User: The target is a type II toxin-antitoxin system HicB family antitoxin from Pleurocapsales.

Target sequence: MDSLKYKIVIQWSNEDNCFLVSLPDFADEQQWVTHGETYQEALENAIEVMDILVEIYQEKGKALPVANTLYNSVA

Starting antibody Fv, numbered sequentially along each chain: VH: QVQLVQSGAEVKKPGASVKVSCRASGYTYKAYYIHWVRQAPGQGLEWMGWSDSNSGTTNYTQKFQGRVTLTTDTSINTAYMELSRLRPDDTAVYYCARGLKIFADSGRLYPWGQGTLVTVSS VL: QSVLTQPPSASGSPGQSVTISCTGTSNDIGRDDYFSWYQHHPGKAPKLMIYEVSVRPSGVPDRFSGSKSGNTASLTVSGLQAEDEADYYCNSGNRKYEYVFGGGTKLTVL

The two are predicted to dock like this:
């Protein structure tokens, strides 16, 4: 239930006639990992896939990717 | 144990409708699709469509568009396939199968239900 | 018609190897890595034997193997046993999870 901070890219594909989802922080995964018929559906699928990947990595003892976040705060 | 259990065999007359249930257990139901596949006597496997166990969104093959309705009741982890305006050539065993939402595992339908024979005869 | 072409039948004697092919007939059928194989005994549910071209799920004997060259996937069954007699279907899909099955191959163990 903790919020994950990985990038999600949702991009329309004319070839597939749907939105494709990329999880760029997961460098070992394929460029496109899931889809959606709408932005909302693509986002929901992205979150579900991300949760599954985190579980798989933990089961295999594989390090989770480091999230590429914008701007670290400096006091 | 991951399992899909389908409702029992049905005998229908042409023009009627049938609704087959597929109850899931042993996994996080909402995280997957349920696919429906049928096999008529002497024929191969034929993919009909899927439903998203979370959103209820569906995708049907064009052959069944307008006659098939796939639904889900997430409160009881159950998917349904309803086929309307039945014809004798709809006689088949209908299977449900769980599918992942990850492209790398595309085509990985596991587990399958035991199948439901639907016979359409006058 | 199916866009995945399989031979309608194949046969071998116990202990031999047999290979079943599955060829896509169009460049718009699936991605190269999305081939899977199902074993189907009459009266039972289909069983996933191979996914992602060559990956065996847990519980599938290592005498089943999969491979691909271009748009043709192959299922090889080595050390044939009587229980291997079944129908075998390849499967491919697209990015909307719209699947197509091959026409099936009836494997007879002589």
């Amino acid at each position: 239930m903790d919020s994950l901070k990985y990038k999600i890219v949702i991009q329309w594909s004319n070839e597939d006639n749907c939105f494709l989802v990329s999880l760029p922080d997961f460098a070992d995964e394929q460029q496109w990992v899931t889809h959606g018929e709408t932005y909302q559906e693509a986002l929901e699928n992205a979150i579900e896939v991300m949760d599954i990947l985190v579980e798989i990595y933990q089961e295999k003892g594989k390090a989770l990717p480091v999230a590429n976040t914008l701007y670290n705060s400096v006091a | 144990q991951v399992q899909l259990v389908q409702s029992g065999a049905e005998v229908k007359k042409p023009g009627a409708s049938v609704k087959v249930s597929c109850r899931a257990s042993g996994y996080t139901y909402k995280a997957y699709y349920i696919h429906w596949v049928r096999q008529a006597p002497g024929q191969g496997l034929e993919w009909m469509g899927w439903s998203d166990s979370n959103s209820g969104t569906t995708n049907y093959t064009q052959k069944f568009q307008g006659r098939v309705t796939l639904t889900t009741d997430t409160s009881i982890n159950t998917a349904y396939m309803e086929l309307s305006r039945l014809r004798p050539d709809d006689t088949a065993v209908y299977y449900c199968a769980r599918g992942l939402k990850i492209f790398a595992d595309s085509g990985r339908l596991y587990p399958w239900g035991q199948g439901t024979l639907v016979t359409v005869s006058s | 018609q199916s866009v995945l072409t399989q031979p309608p039948s194949a046969s071998g004697s116990p202990g031999q190897s047999v290979t079943i092919s599955c060829t896509g007939t169009s460049n718009d059928i699936g991605r190269d890595d999305y081939f899977s194989w199902y074993q189907h005994h009459p009266g039972k549910a289909p069983k996933l034997m191979i996914y992602e071209v060559s990956v065996r799920p847990s519980g599938v004997p290592d005498r089943f193997s999969g491979s691909k060259s271009g748009n043709t996937a192959s299922l090889t069954v080595s050390g044939l046993q009587a229980e291997d007699e079944a129908d075998y279907y390849c499967n491919s899909g697209n990015r909307k999870y719209e699947y197509v099955f091959g026409g099936g191959t009836k494997l007879t163990v002589l």

Reply: All structures and effects described here come from computational prediction, not measurement, and real binding may differ.

User: Heavy Lys101, in CDR-H3, forms a salt bridge with the target's Glu48. What does Lys101 to Arg do?

Reply: It is predicted to impair binding, so the starting design stays the current lead. No reliable pose emerges. Arginine keeps the charge, but its broader tip may fit poorly here.

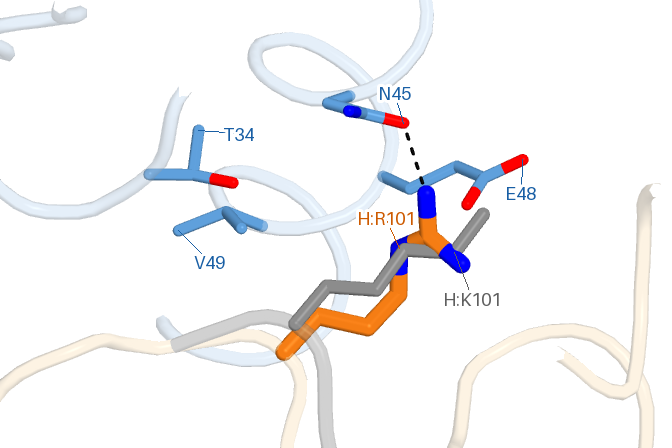
Heavy Lys101 to Arg, with the old side chain gray, the new one orange and the target's Thr34, Asn45, Glu48 and Val49 blue. Throughout, dashed lines are the polar contacts of just the one model drawn; the text counts only contacts that most of the models share.

User: Heavy Ala31, in CDR-H1, grazes the target's Ile52. What about Ala31 to Lys?

Reply: Predicted binding is greatly improved, and this design becomes the current lead. Lysine lightly touches the target's Asp51, Ile52 and Glu55, while heavy Asp105 now sits near the target's similarly charged Glu29. A positive charge probably suits the acidic helix, though no salt bridge appears.

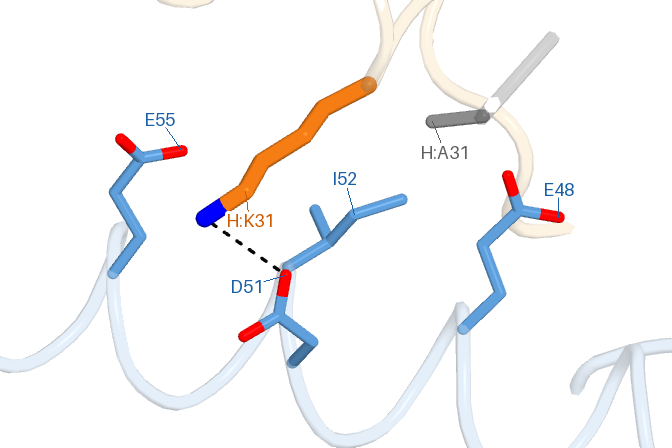
Heavy Ala31 to Lys beside the target's Glu48, Asp51, Ile52 and Glu55.

User: Light Arg95, in CDR-L3, lies against the target's Asp16 and Leu20 and forms a salt bridge with Asp16. How does Arg95 to Met fare?

Reply: It scores far below the current lead, with no dependable pose. Methionine is long enough to pack but cannot pair with aspartate, which suggests the charge matters.

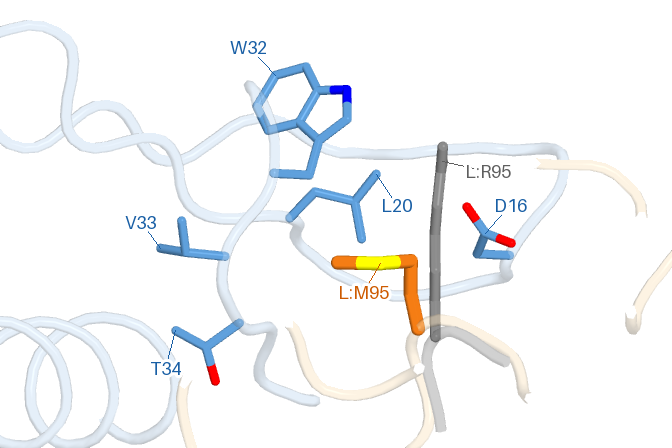
Light Arg95 to Met with the target's Asp16, Leu20, Trp32, Val33 and Thr34.

User: Heavy Tyr32, in CDR-H1, brushes the target's Glu55. What happens with Tyr32 to Arg?

Reply: The swap is predicted to be strongly deleterious, and the complex becomes uncertain. So faint a contact does not explain this, but the ring may support the antibody's loops.

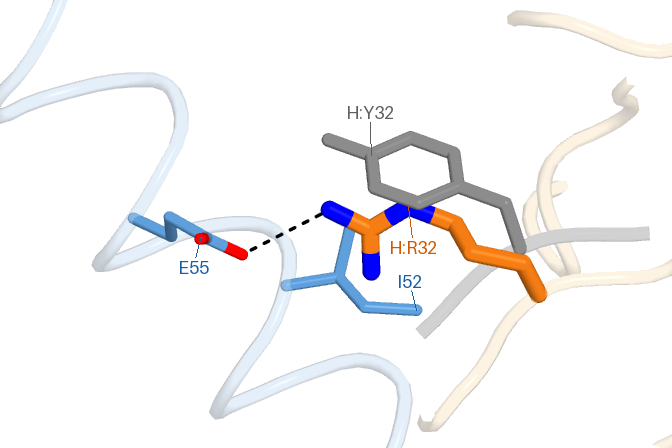
Heavy Tyr32 to Arg near the target's Ile52 and Glu55.

User: Light Ile29, in CDR-L1, has no consistent contact with the target. And Ile29 to Val?

Reply: This is predicted to improve binding, and it joins heavy Lys31 in the current lead. Valine makes no consistent contact either, so any benefit is presumably indirect, perhaps through how the loop sits.

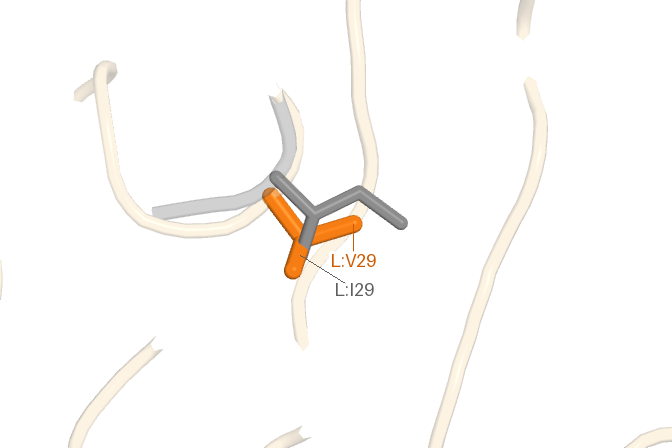
Light Ile29 to Val, with no target residue close enough to draw.

User: In the same loop, light Arg31 forms salt bridges with the target's Glu15 and Asp16. What follows from Arg31 to Phe?

Reply: Predicted binding is sharply reduced, and the antibody has no convincing placement. An uncharged ring is probably a poor partner for this acidic loop.

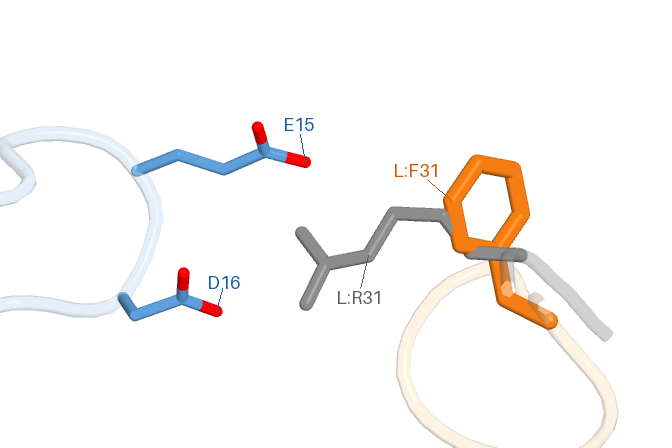
Light Arg31 to Phe by the target's Glu15 and Asp16.

User: What if that same bridging residue changes from light Arg31 to Lys?

Reply: The design scores well below the current lead. Lysine pairs with the target's Glu15 but not Asp16. Heavy Leu100 also leaves the target's Ile56, and light Asp33 loses its backbone hydrogen bond to the target's Gln30. Charge alone seems insufficient, and arginine's wider tip may be what spans both acids.

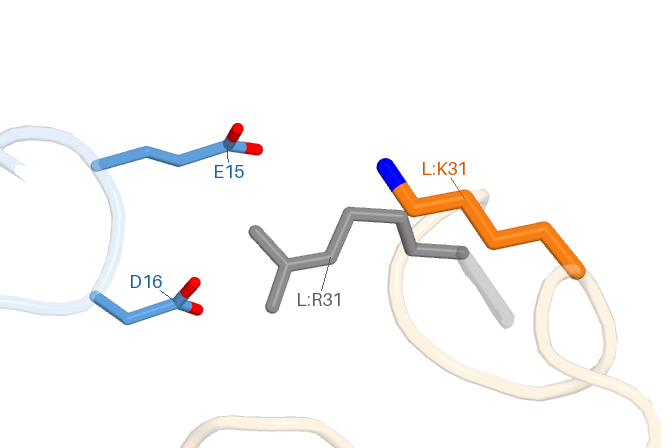
Light Arg31 to Lys by the target's Glu15 and Asp16.

User: Light Tyr97, in CDR-L3, hydrogen-bonds to the target's Thr34 and rests against His35. What does Tyr97 to Gly do?

Reply: It is predicted to impair binding severely, leaving no trustworthy pose. Glycine removes both ring and hydroxyl, and may also loosen the loop.

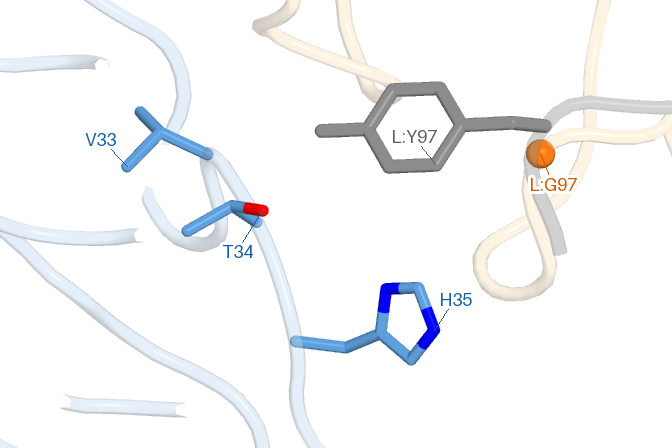
Light Tyr97 to Gly alongside the target's Val33, Thr34 and His35.

User: And light Tyr97 to Asn, at that same contact with Thr34 and His35?

Reply: Predicted binding is again greatly reduced. Asparagine only skims the target's His35 and makes no bond to Thr34. Hydrogen bonds form elsewhere, but heavy Leu100 and Ala104 lose their packing on the target's Ile56 and Gln30. A short polar group apparently cannot replace the ring.

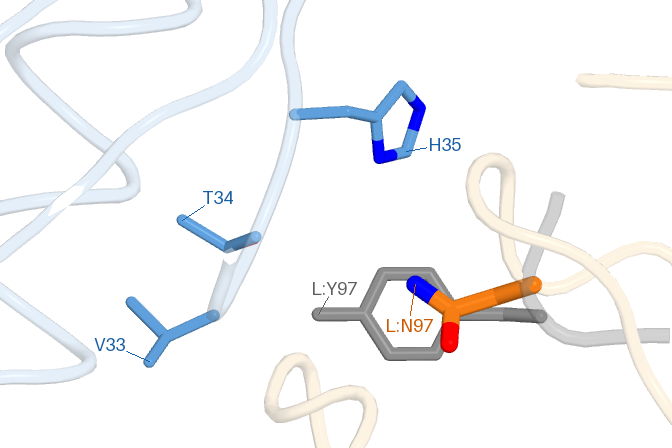
Light Tyr97 to Asn alongside the target's Val33, Thr34 and His35.

User: In the current lead, heavy Lys101 lies along the target's Glu48 and Ile52 and keeps its salt bridge to Glu48. What about Lys101 to Val?

Reply: That design scores far lower and yields no reliable complex. Valine lacks both reach and charge. Given the arginine result, this site seems to need lysine's slender shape as well as its charge.

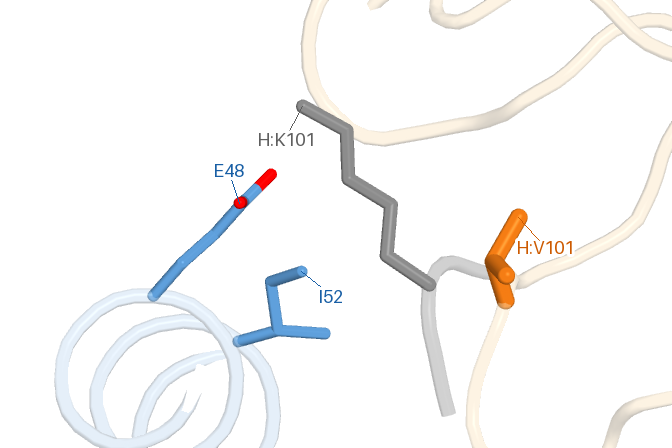
Heavy Lys101 to Val near the target's Glu48 and Ile52.

User: Heavy Thr28, in CDR-H1, just reaches the target's Glu55. How does Thr28 to Val do?

Reply: It is predicted to be highly deleterious, and the pose is unresolved. Valine is similar in size, so the lost hydroxyl may matter, but the slight contact hardly accounts for the effect.

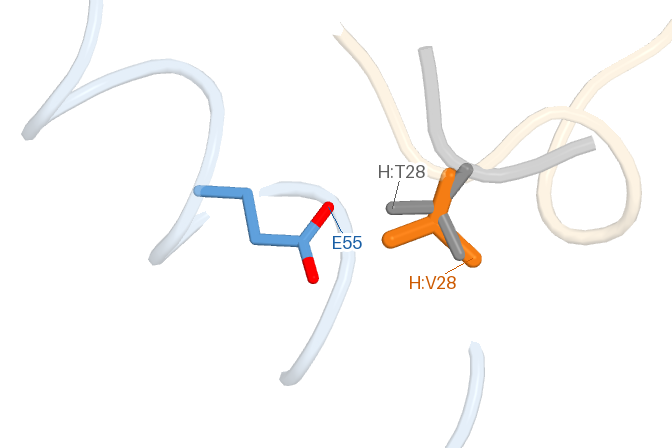
Heavy Thr28 to Val near the target's Glu55.

User: Returning to the salt bridges with the target's Glu15 and Asp16, what about light Arg31 to Asn?

Reply: Predicted binding is much reduced, without a credible pose. Asparagine is polar but short and neutral, so it probably cannot hold the acidic loop as arginine does.

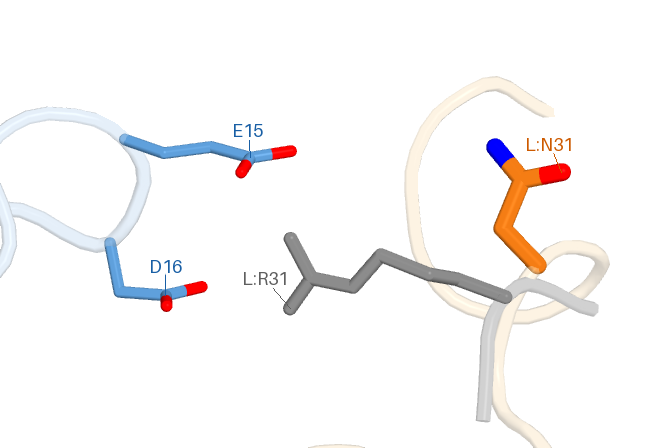
Light Arg31 to Asn, laid onto the earlier design's pose, with the target's Glu15 and Asp16.

User: Heavy Phe103, in CDR-H3, nestles against the target's Leu20, Trp32, Val33, Thr34 and His35, with a backbone-to-backbone hydrogen bond to Val33. What does Phe103 to Ser do?

Reply: It scores below the current lead. Serine keeps the backbone pairing, touches Val33 and adds a hydrogen bond to its backbone, but loses the remaining packing. Light Tyr34 and Arg95 pick up contacts with the target's Trp32, apparently too little to replace the ring.

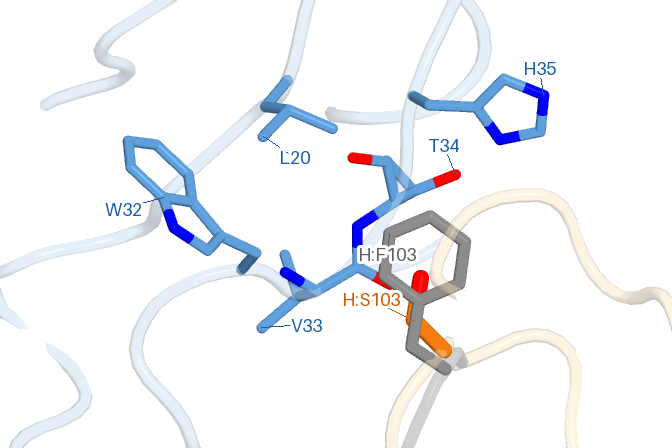
Heavy Phe103 to Ser with the target's Leu20, Trp32, Val33, Thr34 and His35.

User: And heavy Phe103 to Arg, in that same patch?

Reply: This is predicted to impair binding heavily, and no dependable pose remains. Arginine has bulk, but burying its charge in a largely nonpolar site is likely costly.

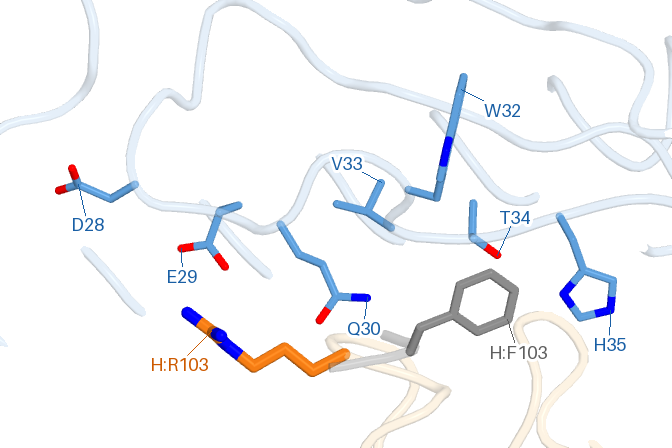
Heavy Phe103 to Arg with the target's Asp28, Glu29, Gln30, Trp32, Val33, Thr34 and His35.

User: Heavy Ser106, also in CDR-H3, makes no lasting contact with the target. What about Ser106 to Gln?

Reply: The swap is predicted to be beneficial and is carried into the current lead. Glutamine makes no lasting contact either. It may influence the loop's shape, but the contacts offer no explanation.

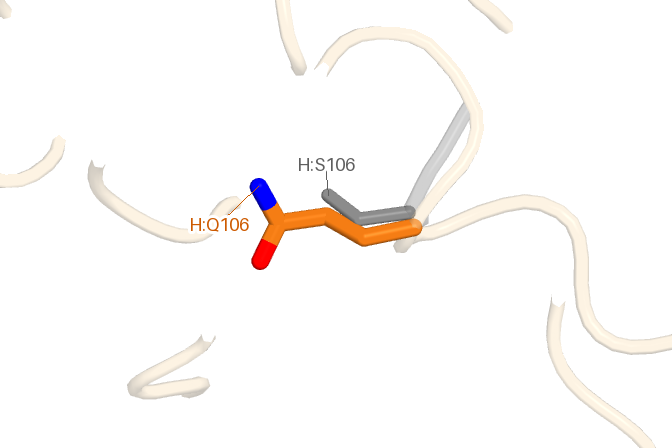
Heavy Ser106 to Gln, with no target residue close enough to draw.

User: Light Tyr97 bonds to the target's Thr34 and packs against His35. How does Tyr97 to Phe fare?

Reply: Predicted binding is reduced, so tyrosine stays. The ring still meets His35, but the Thr34 bond is gone. Heavy Tyr33 and Trp50 gain contacts with the target's His35, while heavy Leu100 and Ala104 lose their packing. The loss is milder than with glycine or asparagine, suggesting that ring and hydroxyl both contribute.

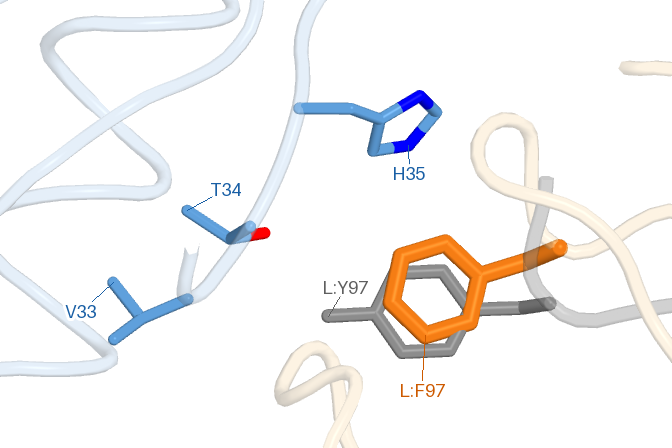
Light Tyr97 to Phe alongside the target's Val33, Thr34 and His35.

User: Which design is best overall, and what does this target want from a binder?

Reply: The best combines heavy Ala31 to Lys, light Ile29 to Val and heavy Ser106 to Gln. It scores far above the start, with a confidently predicted interface.

Its sequence: VH: QVQLVQSGAEVKKPGASVKVSCRASGYTYKKYYIHWVRQAPGQGLEWMGWSDSNSGTTNYTQKFQGRVTLTTDTSINTAYMELSRLRPDDTAVYYCARGLKIFADQGRLYPWGQGTLVTVSS VL: QSVLTQPPSASGSPGQSVTISCTGTSNDVGRDDYFSWYQHHPGKAPKLMIYEVSVRPSGVPDRFSGSKSGNTASLTVSGLQAEDEADYYCNSGNRKYEYVFGGGTKLTVL

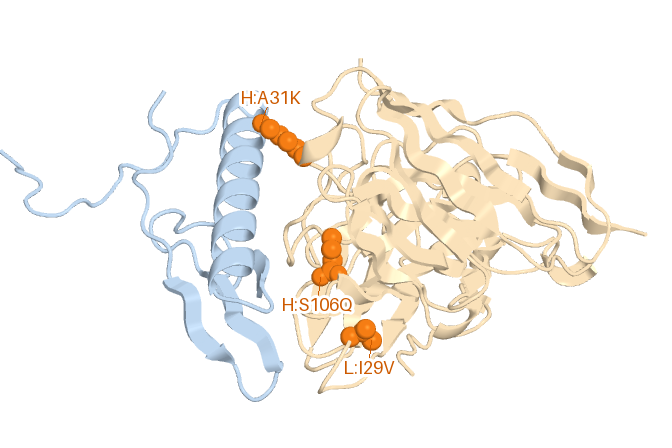
The whole final complex, with the target pale blue, the binder pale orange and side chains that differ from the start as orange spheres.

The predictions favor well-fitted positive charges facing the target's acids: light Arg31 at Glu15 and Asp16, light Arg95 at Asp16, heavy Lys101 at Glu48, and heavy Lys31 near Asp51 and Glu55.

Along the target's strand from Val33 to His35, they favor aromatic rings: heavy Phe103 for packing alongside its backbone pairing, and light Tyr97 with its hydroxyl on Thr34. Heavy Leu100 and Ile102 add nonpolar contact with the target's helix, at Ile56 and at Val49, Ile52 and Leu53 respectively, though neither is varied here. Away from direct contact, light Val29 and heavy Gln106 are preferred.

The predictions argue against neutralizing the salt bridges, exchanging lysine and arginine at heavy 101 or light 31, and shrinking or charging the central rings. They also favor keeping heavy Thr28 and Tyr32 near the target's Glu55, to which Tyr32 hydrogen-bonds in the final model.